The target was a DUF3572 family protein from an unclassified Methylobacterium.

Target sequence: MNRKSLQDDGSTRATAADHNLAVDVLGWMVADEDRLFPFLNATGLSPEDVRASLSDPAFLVGVLDHVMGDEPVLLACAQGLDIKPERIAAAWRRLSPQQSDEF

Starting nanobody: QVQLVETGGGLVQPGGSLKLSCAASGSISSLVAMGWYRQAPGKQRELVATMLRGTPLISEDSVKGRFTISRDNAKNTVYLQMNSLKPEDTAVYYCNAVDGIFSAPDYWGQGTQVTVSS

Co-folded model of the target and the binder:
């Protein structure tokens, strides 16, 4: 792949826009039962659990992990939200503090 | 701060309808969800429906097809249209909102009683 670094807003820190994007990805996923039920089944979550978890950054990272782990799903989500897949990937990286053992 | 005010509760016969309203005021631009929970006597509070930025999520199979959530952005108000009401829908209905800021507590209304007489 020719992508070795992402063009972003010059920040490695998650922004409010990244959080809103993660919630929009969740919204895209819950809008169609064919997308919602595989996610709920894979995670063991109920819709109530989904709603209760919106303030939890780990949950939103998990939503993005689900989409990032399946390229057809990622591309469909990006198209449904009318954004580039790279925008989802950038939000995923900034919300995922994977540069340290703890964070 | 966000203040939530519920209206529309009351006493209704089985098979009847009610429309609940929840108006939000204050610092509302960062809210990412608004919706409804209910708590029946002796039971835990449970999610009924929520609007995730603009997408409805209906939580319970027992209300699917009978309850509809909608939003009027100009009034910063969400509505719960409840049709074909049953005695088991009797509960206090609470409006709830979530700020998009991590670790911020949810906002709650005071609740409005819905009673479906059997």
């Amino acid at each position: 792949m020719n992508r070795k670094s992402l063009q972003d807003d010059g920040s490695t820190r998650a922004t409010a826009a990244d959080h809103n994007l993660a919630v929009d990805v969740l919204g895209w996923m819950v809008a169609d039962e064919d997308r919602l039920f595989p996610f709920l089944n894979a995670t063991g979550l109920s819709p109530e659990d989904v709603r209760a978890s919106l303030s939890d950054p780990a949950f939103l990272v998990g939503v993005l992990d689900h989409v990032m782990g399946d390229e057809p799903v990622l591309l469909a989500c990006a198209q449904g939200l009318d954004i580039k897949p790279e925008r989802i990937a950038a939000a995923w990286r900034r919300l995922s503090p994977q540069q340290s053992d703890e964070f | 701060q966000v203040q939530l005010v519920e209206t529309g509760g009351g006493l209704v016969q089985p098979g009847g309808s009610l429309k609940l309203s929840c108006a939000a005021s204050g610092s509302i631009s960062s809210l990412v969800a608004m919706g409804w929970y209910r708590q029946a006597p002796g039971k835990q509070r449970e999610l009924v429906a929520t609007m995730l930025r603009g997408t409805p999520l209906i939580s319970e199979d027992s209300v699917k097809g009978r309850f509809t959530i909608s939003r009027d952005n100009a009034k910063n108000t969400v509505y719960l249209q409840m049709n074909s009401l049953k005695p088991e829908d009797t509960a206090v209905y609470y409006c709830n909102a979530v700020d998009g800021i991590f670790s911020a507590p949810d906002y709650w209304g005071q609740g409005t009683q819905v009673t479906v007489s059997s």

Every structure and outcome here was predicted by a model, and none was measured.

The first mutant combined I58V in CDR2 with D106G in CDR3 (numbering is sequential along each chain). Ile58 only grazed target Pro47, while Asp106 formed a salt bridge with target Arg51. This variant was predicted to be a far weaker binder than the starting nanobody, which remained the working design. It had no reliable pose. Losing the charge pair is a plausible cause, though neither edit was tested alone.

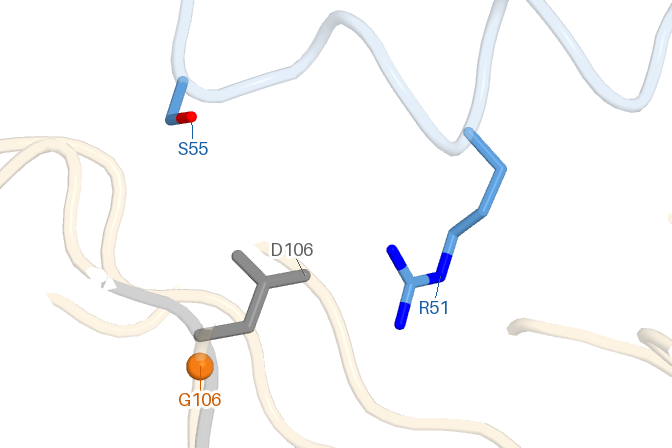
D106G beside target Arg51 and Ser55, with the old side chain gray, the new one orange and target residues blue. Dashes in these pictures mark polar contacts in a single prediction; only those that persist from model to model count as bonds in the text.

L57V shortened a CDR2 leucine that rested against target Pro47. Predicted affinity fell far below that of the working design. No dependable pose emerged, but valine may simply have been too short to reach the proline.

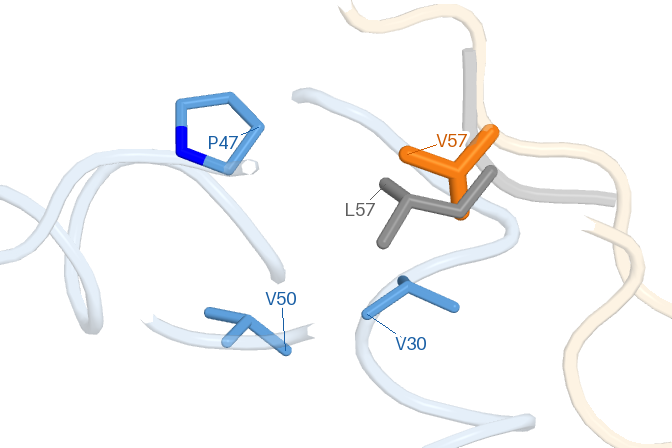
L57V with target Val30, Pro47 and Val50.

Next, R53F was paired with L57I. In CDR2, Arg53 lay against target Asn20, Val23 and Asp24, forming a salt bridge with the aspartate, and Leu57 met target Pro47. Judged against the working design, the pair greatly diminished modelled binding. The complex was too uncertain to interpret, although phenylalanine cannot form a salt bridge.

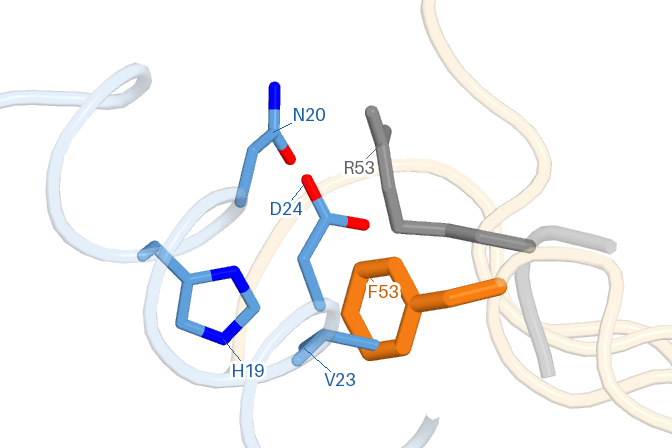
R53F laid onto the earlier design's pose, with target His19, Asn20, Val23 and Asp24.

L52Y replaced the CDR2 leucine that nestled against target Leu26 and Leu54. The mutant was predicted to bind far more weakly than the working design and could not be placed with confidence. A large ring with a polar hydroxyl probably fitted this aliphatic patch poorly.

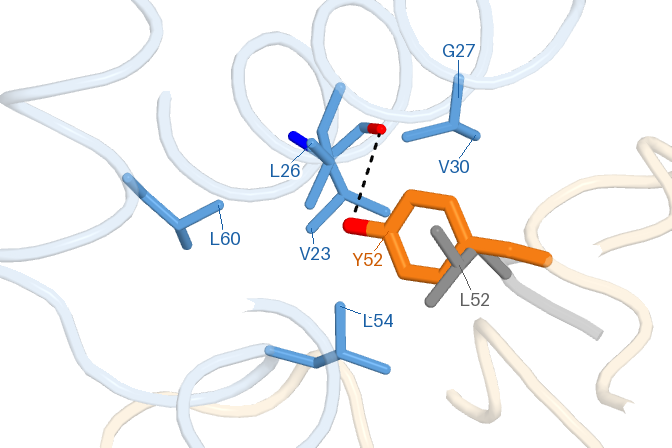
L52Y with target Val23, Leu26, Gly27, Val30, Leu54 and Leu60.

L57I was then tried alone, at the contact with target Pro47. Computed affinity stood far below the working design's, with no trustworthy pose. Isoleucine matches leucine in size but branches nearer the backbone, as valine does, so shape seemed to matter here. This edit could also have accounted for the earlier loss alongside R53F.

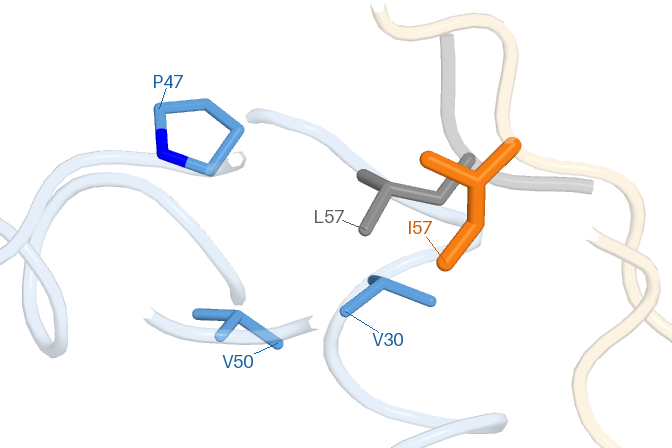
L57I with target Val30, Pro47 and Val50.

A33Q enlarged a CDR1 alanine that lightly brushed target Arg51 and Leu54. Relative to the working design, it sharply reduced predicted binding. No convincing complex formed, perhaps because there was no room for a long polar side chain.

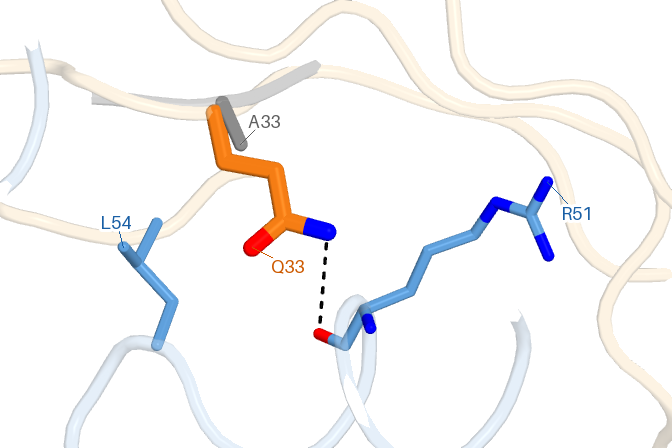
A33Q with target Arg51 and Leu54.

R53S and D99K came together, replacing the arginine paired with target Asp24 and a CDR3 aspartate that skimmed target Ser55. This mutant was predicted to bind about as well as the working design, which was kept. Ser53 touched target Val23 and hydrogen-bonded to Asp24, while Lys99 found no steady partner. Binder Ala33 gained packing against target Arg51, and binder Ile101 and Ala104 gained backbone hydrogen bonds with target His19 and Ser55, respectively. These contacts may have offset the lost salt bridge.

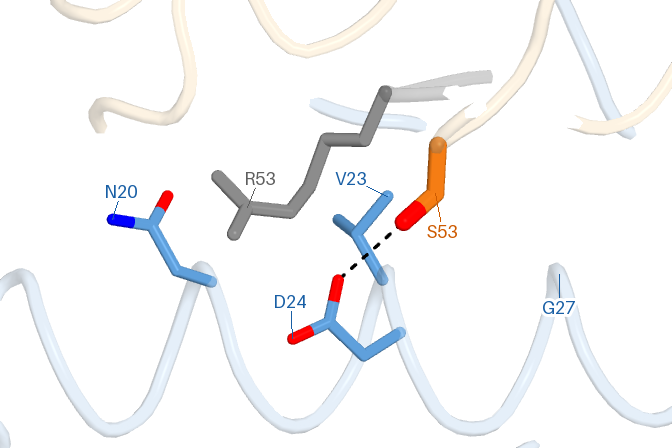
R53S with target Asn20, Val23, Asp24 and Gly27.

T55E and L57N altered CDR2 where Thr55 sat against target Gly27 and Ala31, and Leu57 against target Pro47. Expected affinity was far below that of the working design. The pose was unresolved, but either a charge or an amide could have been costly to bury against this largely nonpolar surface.

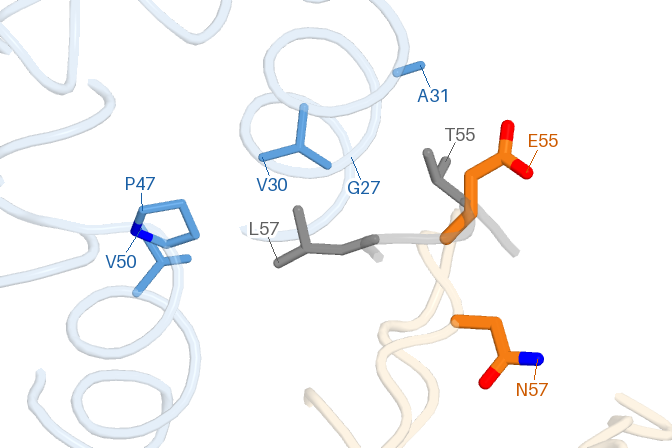
T55E and L57N with target Gly27, Val30, Ala31, Pro47 and Val50.

R53V changed only the arginine spanning target Asn20, Val23 and Asp24. Compared with the working design, it diminished predicted binding. Val53 contacted target Val23 and Gly27, and binder Ala33 settled against target Arg51. Unlike serine, valine offered target Asp24 no polar partner, and the new packing apparently could not compensate.

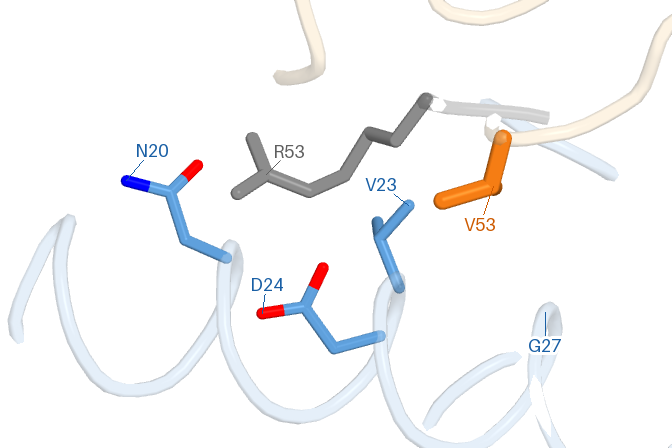
R53V with target Asn20, Val23, Asp24 and Gly27.

L52I and D106E changed the leucine against target Leu26 and Leu54 and the aspartate paired with target Arg51. The mutant was predicted to be a stronger binder and became the working design. Both new residues kept those partners. Binder Ala33 gained packing with target Arg51, and binder Ile101 with target Asn20. Binder Arg53 traded its packing against target Asn20 and Asp24 for a hydrogen bond to Asn20, keeping its salt bridge. The reshaped hydrophobe or the longer acid may have seated the binder better, but their effects were not separated.

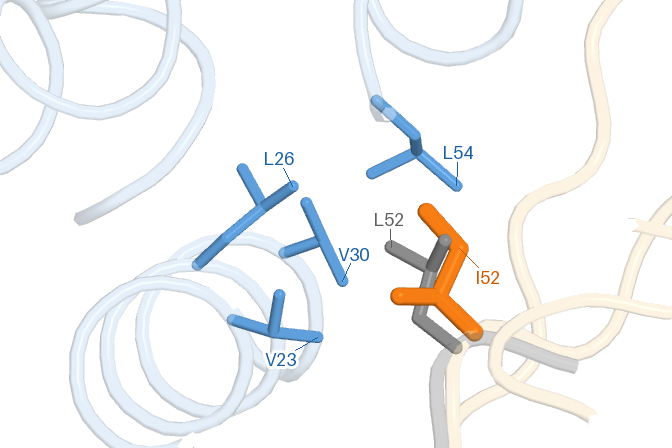
L52I with target Val23, Leu26, Val30 and Leu54.

On that background, T55S removed a methyl group from the threonine that now touched target Val30 and Ala31. Modelled affinity rose above that of the working design, and the edit was carried forward. Binder Ser55 kept those contacts, packed against target Gly27 and hydrogen-bonded to its backbone, although binder Ala104 lost a backbone hydrogen bond to the target's own Ser55. The smaller residue probably let its hydroxyl approach the helix where glycine left space.

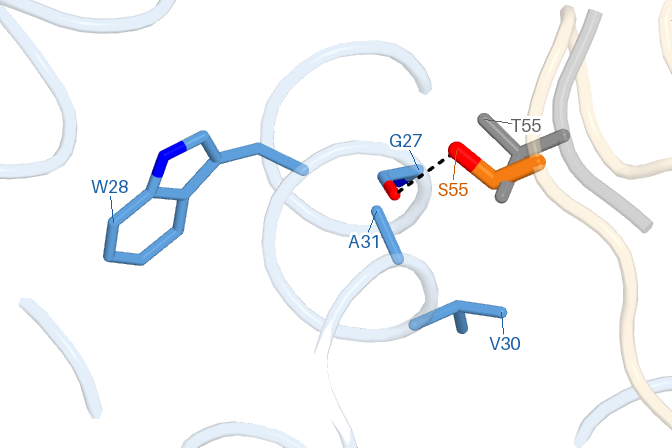
T55S with target Gly27, Trp28, Val30 and Ala31.

I52V and R53L followed. Ile52 lay against target Leu26 and Leu54, while Arg53 bonded to target Asn20 and Asp24 and touched Val23. Judged against the working design, these edits greatly weakened predicted binding. With no credible pose, reduced hydrophobic bulk and lost polar bonds both remained possible causes.

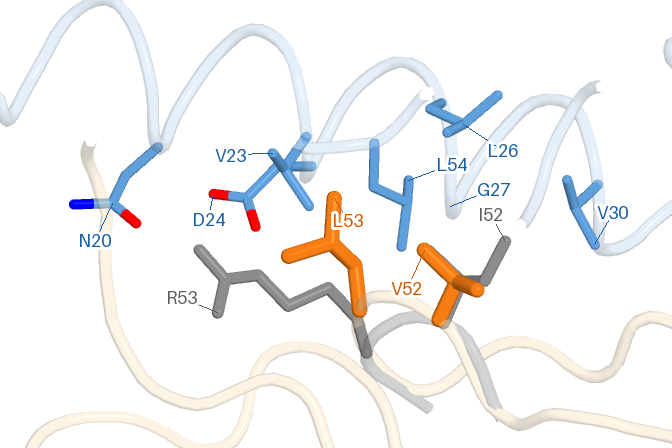
I52V and R53L laid onto the earlier design's pose, with target Asn20, Val23, Asp24, Leu26, Gly27, Val30 and Leu54.

S103F replaced a CDR3 serine that had no consistent target contact. The variant was about equal to the working design in computed binding and was not kept. Phe103 met target Pro57 and made a main-chain hydrogen bond with target Ser55. Binder Val98 gained packing with target Arg51 and Leu54, and binder Gly100 gained a backbone hydrogen bond to target His19, which binder Ile101 stopped packing against. The contacts did not explain why these additions brought no gain.

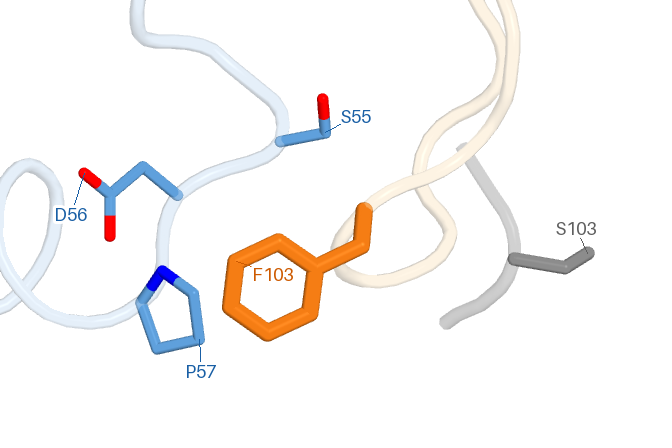
S103F with target Ser55, Asp56 and Pro57, the old binder laid onto the new pose.

P56M and I101F changed a CDR2 proline that scarcely reached target Val30 and a CDR3 isoleucine resting on target His19. Predicted affinity dropped below the working design's. Met56 stayed at the margin, while Phe101 spread across target His19, Asn20 and Val23. The contacts gave no clear reason for the drop, though losing proline's rigidity or accommodating the ring might have carried a cost.

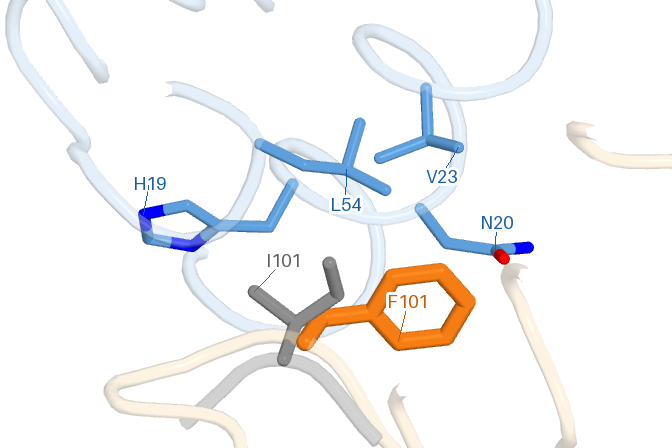
I101F with target His19, Asn20, Val23 and Leu54.

R53M and F102I replaced the arginine bonded to target Asn20 and Asp24 and a CDR3 ring lying on target Ala16 and His19. Against the working design, they greatly reduced modelled binding. Met53 retained only target Val23, and Ile102 only target His19. Binder Val32 also lost its packing with target Val23, as did binder Ile52 with target Leu26, suggesting a looser hold along that helix.

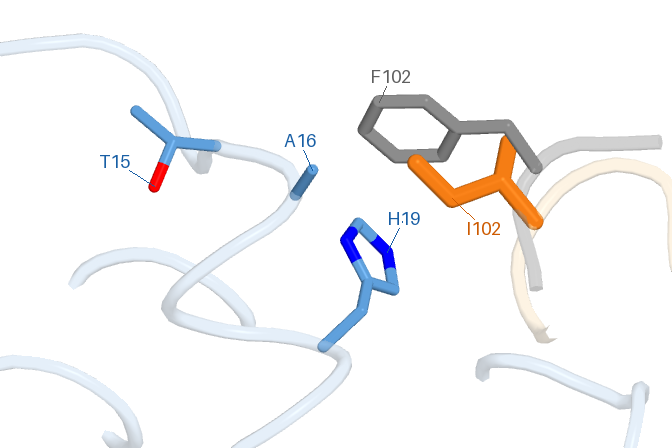
F102I with target Thr15, Ala16 and His19.

L31F and V98L changed a CDR1 leucine with no stable target contact and a CDR3 valine that just reached target Arg51 and Ser55. This mutant was predicted to bind more strongly than the working design, and both edits were carried forward. Leu98 packed against target Arg51 and Leu54, while Phe31 still lacked a steady partner. Leucine's extra reach plausibly filled a gap, but an indirect contribution from Phe31 could not be excluded.

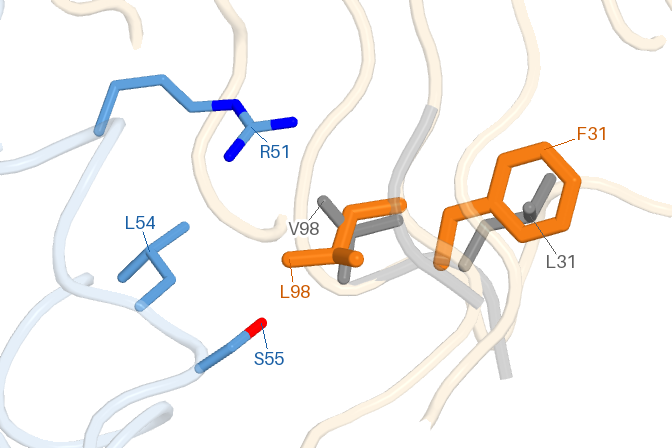
V98L and L31F with target Arg51, Leu54 and Ser55.

F102D was combined with S103F. Phe102 now lay against target His19 and Pro57, and Ser103 had no regular contact. Expected affinity stood roughly level with that of the working design, which stayed in place. Both new residues touched target Pro57 and made main-chain hydrogen bonds with target Ser55, and Phe103 also met target Asp56. Binder Leu98 gained packing with target Ser55, while binder Ser55 lost it with target Val30. Backbone pairing and the new ring may have made up for the ring removed.

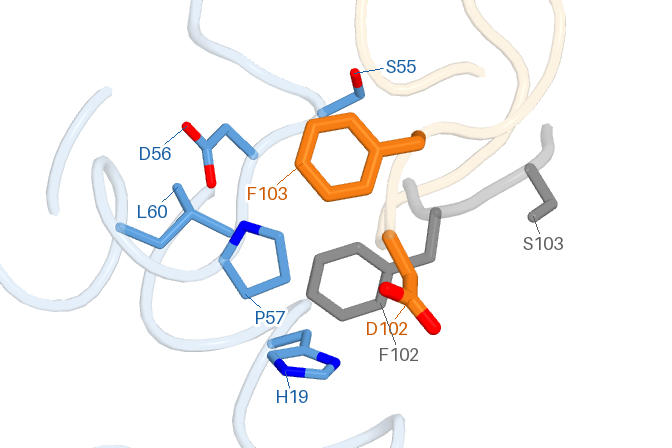
F102D and S103F with target His19, Ser55, Asp56, Pro57 and Leu60.

R53D and I101V changed the arginine engaging target Asn20, Val23 and Asp24 and the isoleucine now against target His19 and Leu60. Judged against the working design, they severely diminished predicted binding, leaving no reliable pose. Repulsion between the new aspartate and target Asp24 is a likely factor, though the shorter Val101 may have contributed.

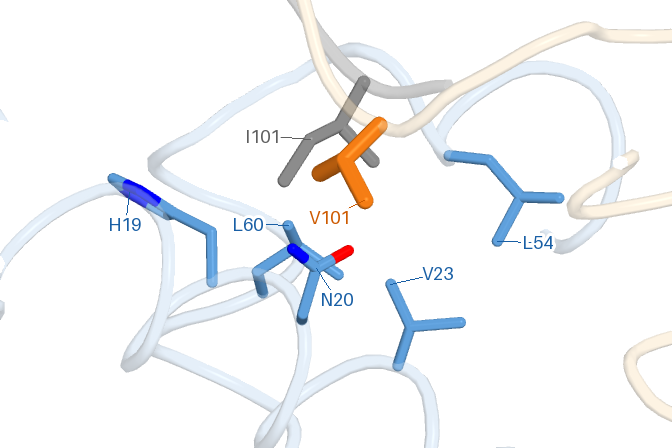
I101V laid onto the earlier design's pose, with target His19, Asn20, Val23, Leu54 and Leu60.

The best design overall carried L31F, L52I, T55S, V98L and D106E. It had a confidently modelled interface and was predicted to bind far better than the starting nanobody.

Final sequence: QVQLVETGGGLVQPGGSLKLSCAASGSISSFVAMGWYRQAPGKQRELVATMIRGSPLISEDSVKGRFTISRDNAKNTVYLQMNSLKPEDTAVYYCNALDGIFSAPEYWGQGTQVTVSS

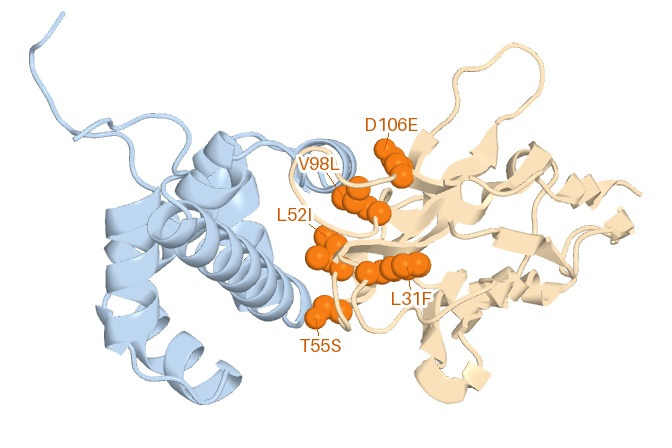
The whole final complex, with the target pale blue, the binder pale orange and side chains that differ from the start as orange spheres.

The predictions favored a binder that surrounded target Arg51, with an acid at binder position 106, a hydrogen bond from Asn96, and packing from Ala33, Leu47, Thr50 and Leu98. In CDR2 they favored isoleucine or leucine at 52 against target Leu26 and Leu54, a small serine at 55 beside target Gly27, and specifically leucine at 57 against target Val30, Pro47 and Val50. Binder position 53 fared best with a polar partner for target Asp24, either arginine or possibly serine. Binder Ile101 and Phe102 covered target His19, although positions 102 and 103 tolerated some change. Binder Val32, against target Val23 and Leu54, and binder Lys64, paired with target Glu33, were never varied.

On the binder, the predictions argued directly against glutamine at 33, tyrosine at 52, valine at 53 and beta-branching at 57. Paired edits also cast doubt on other hydrophobic residues or an acid at 53, glutamate at 55, asparagine at 57 and removal of the acid at 106.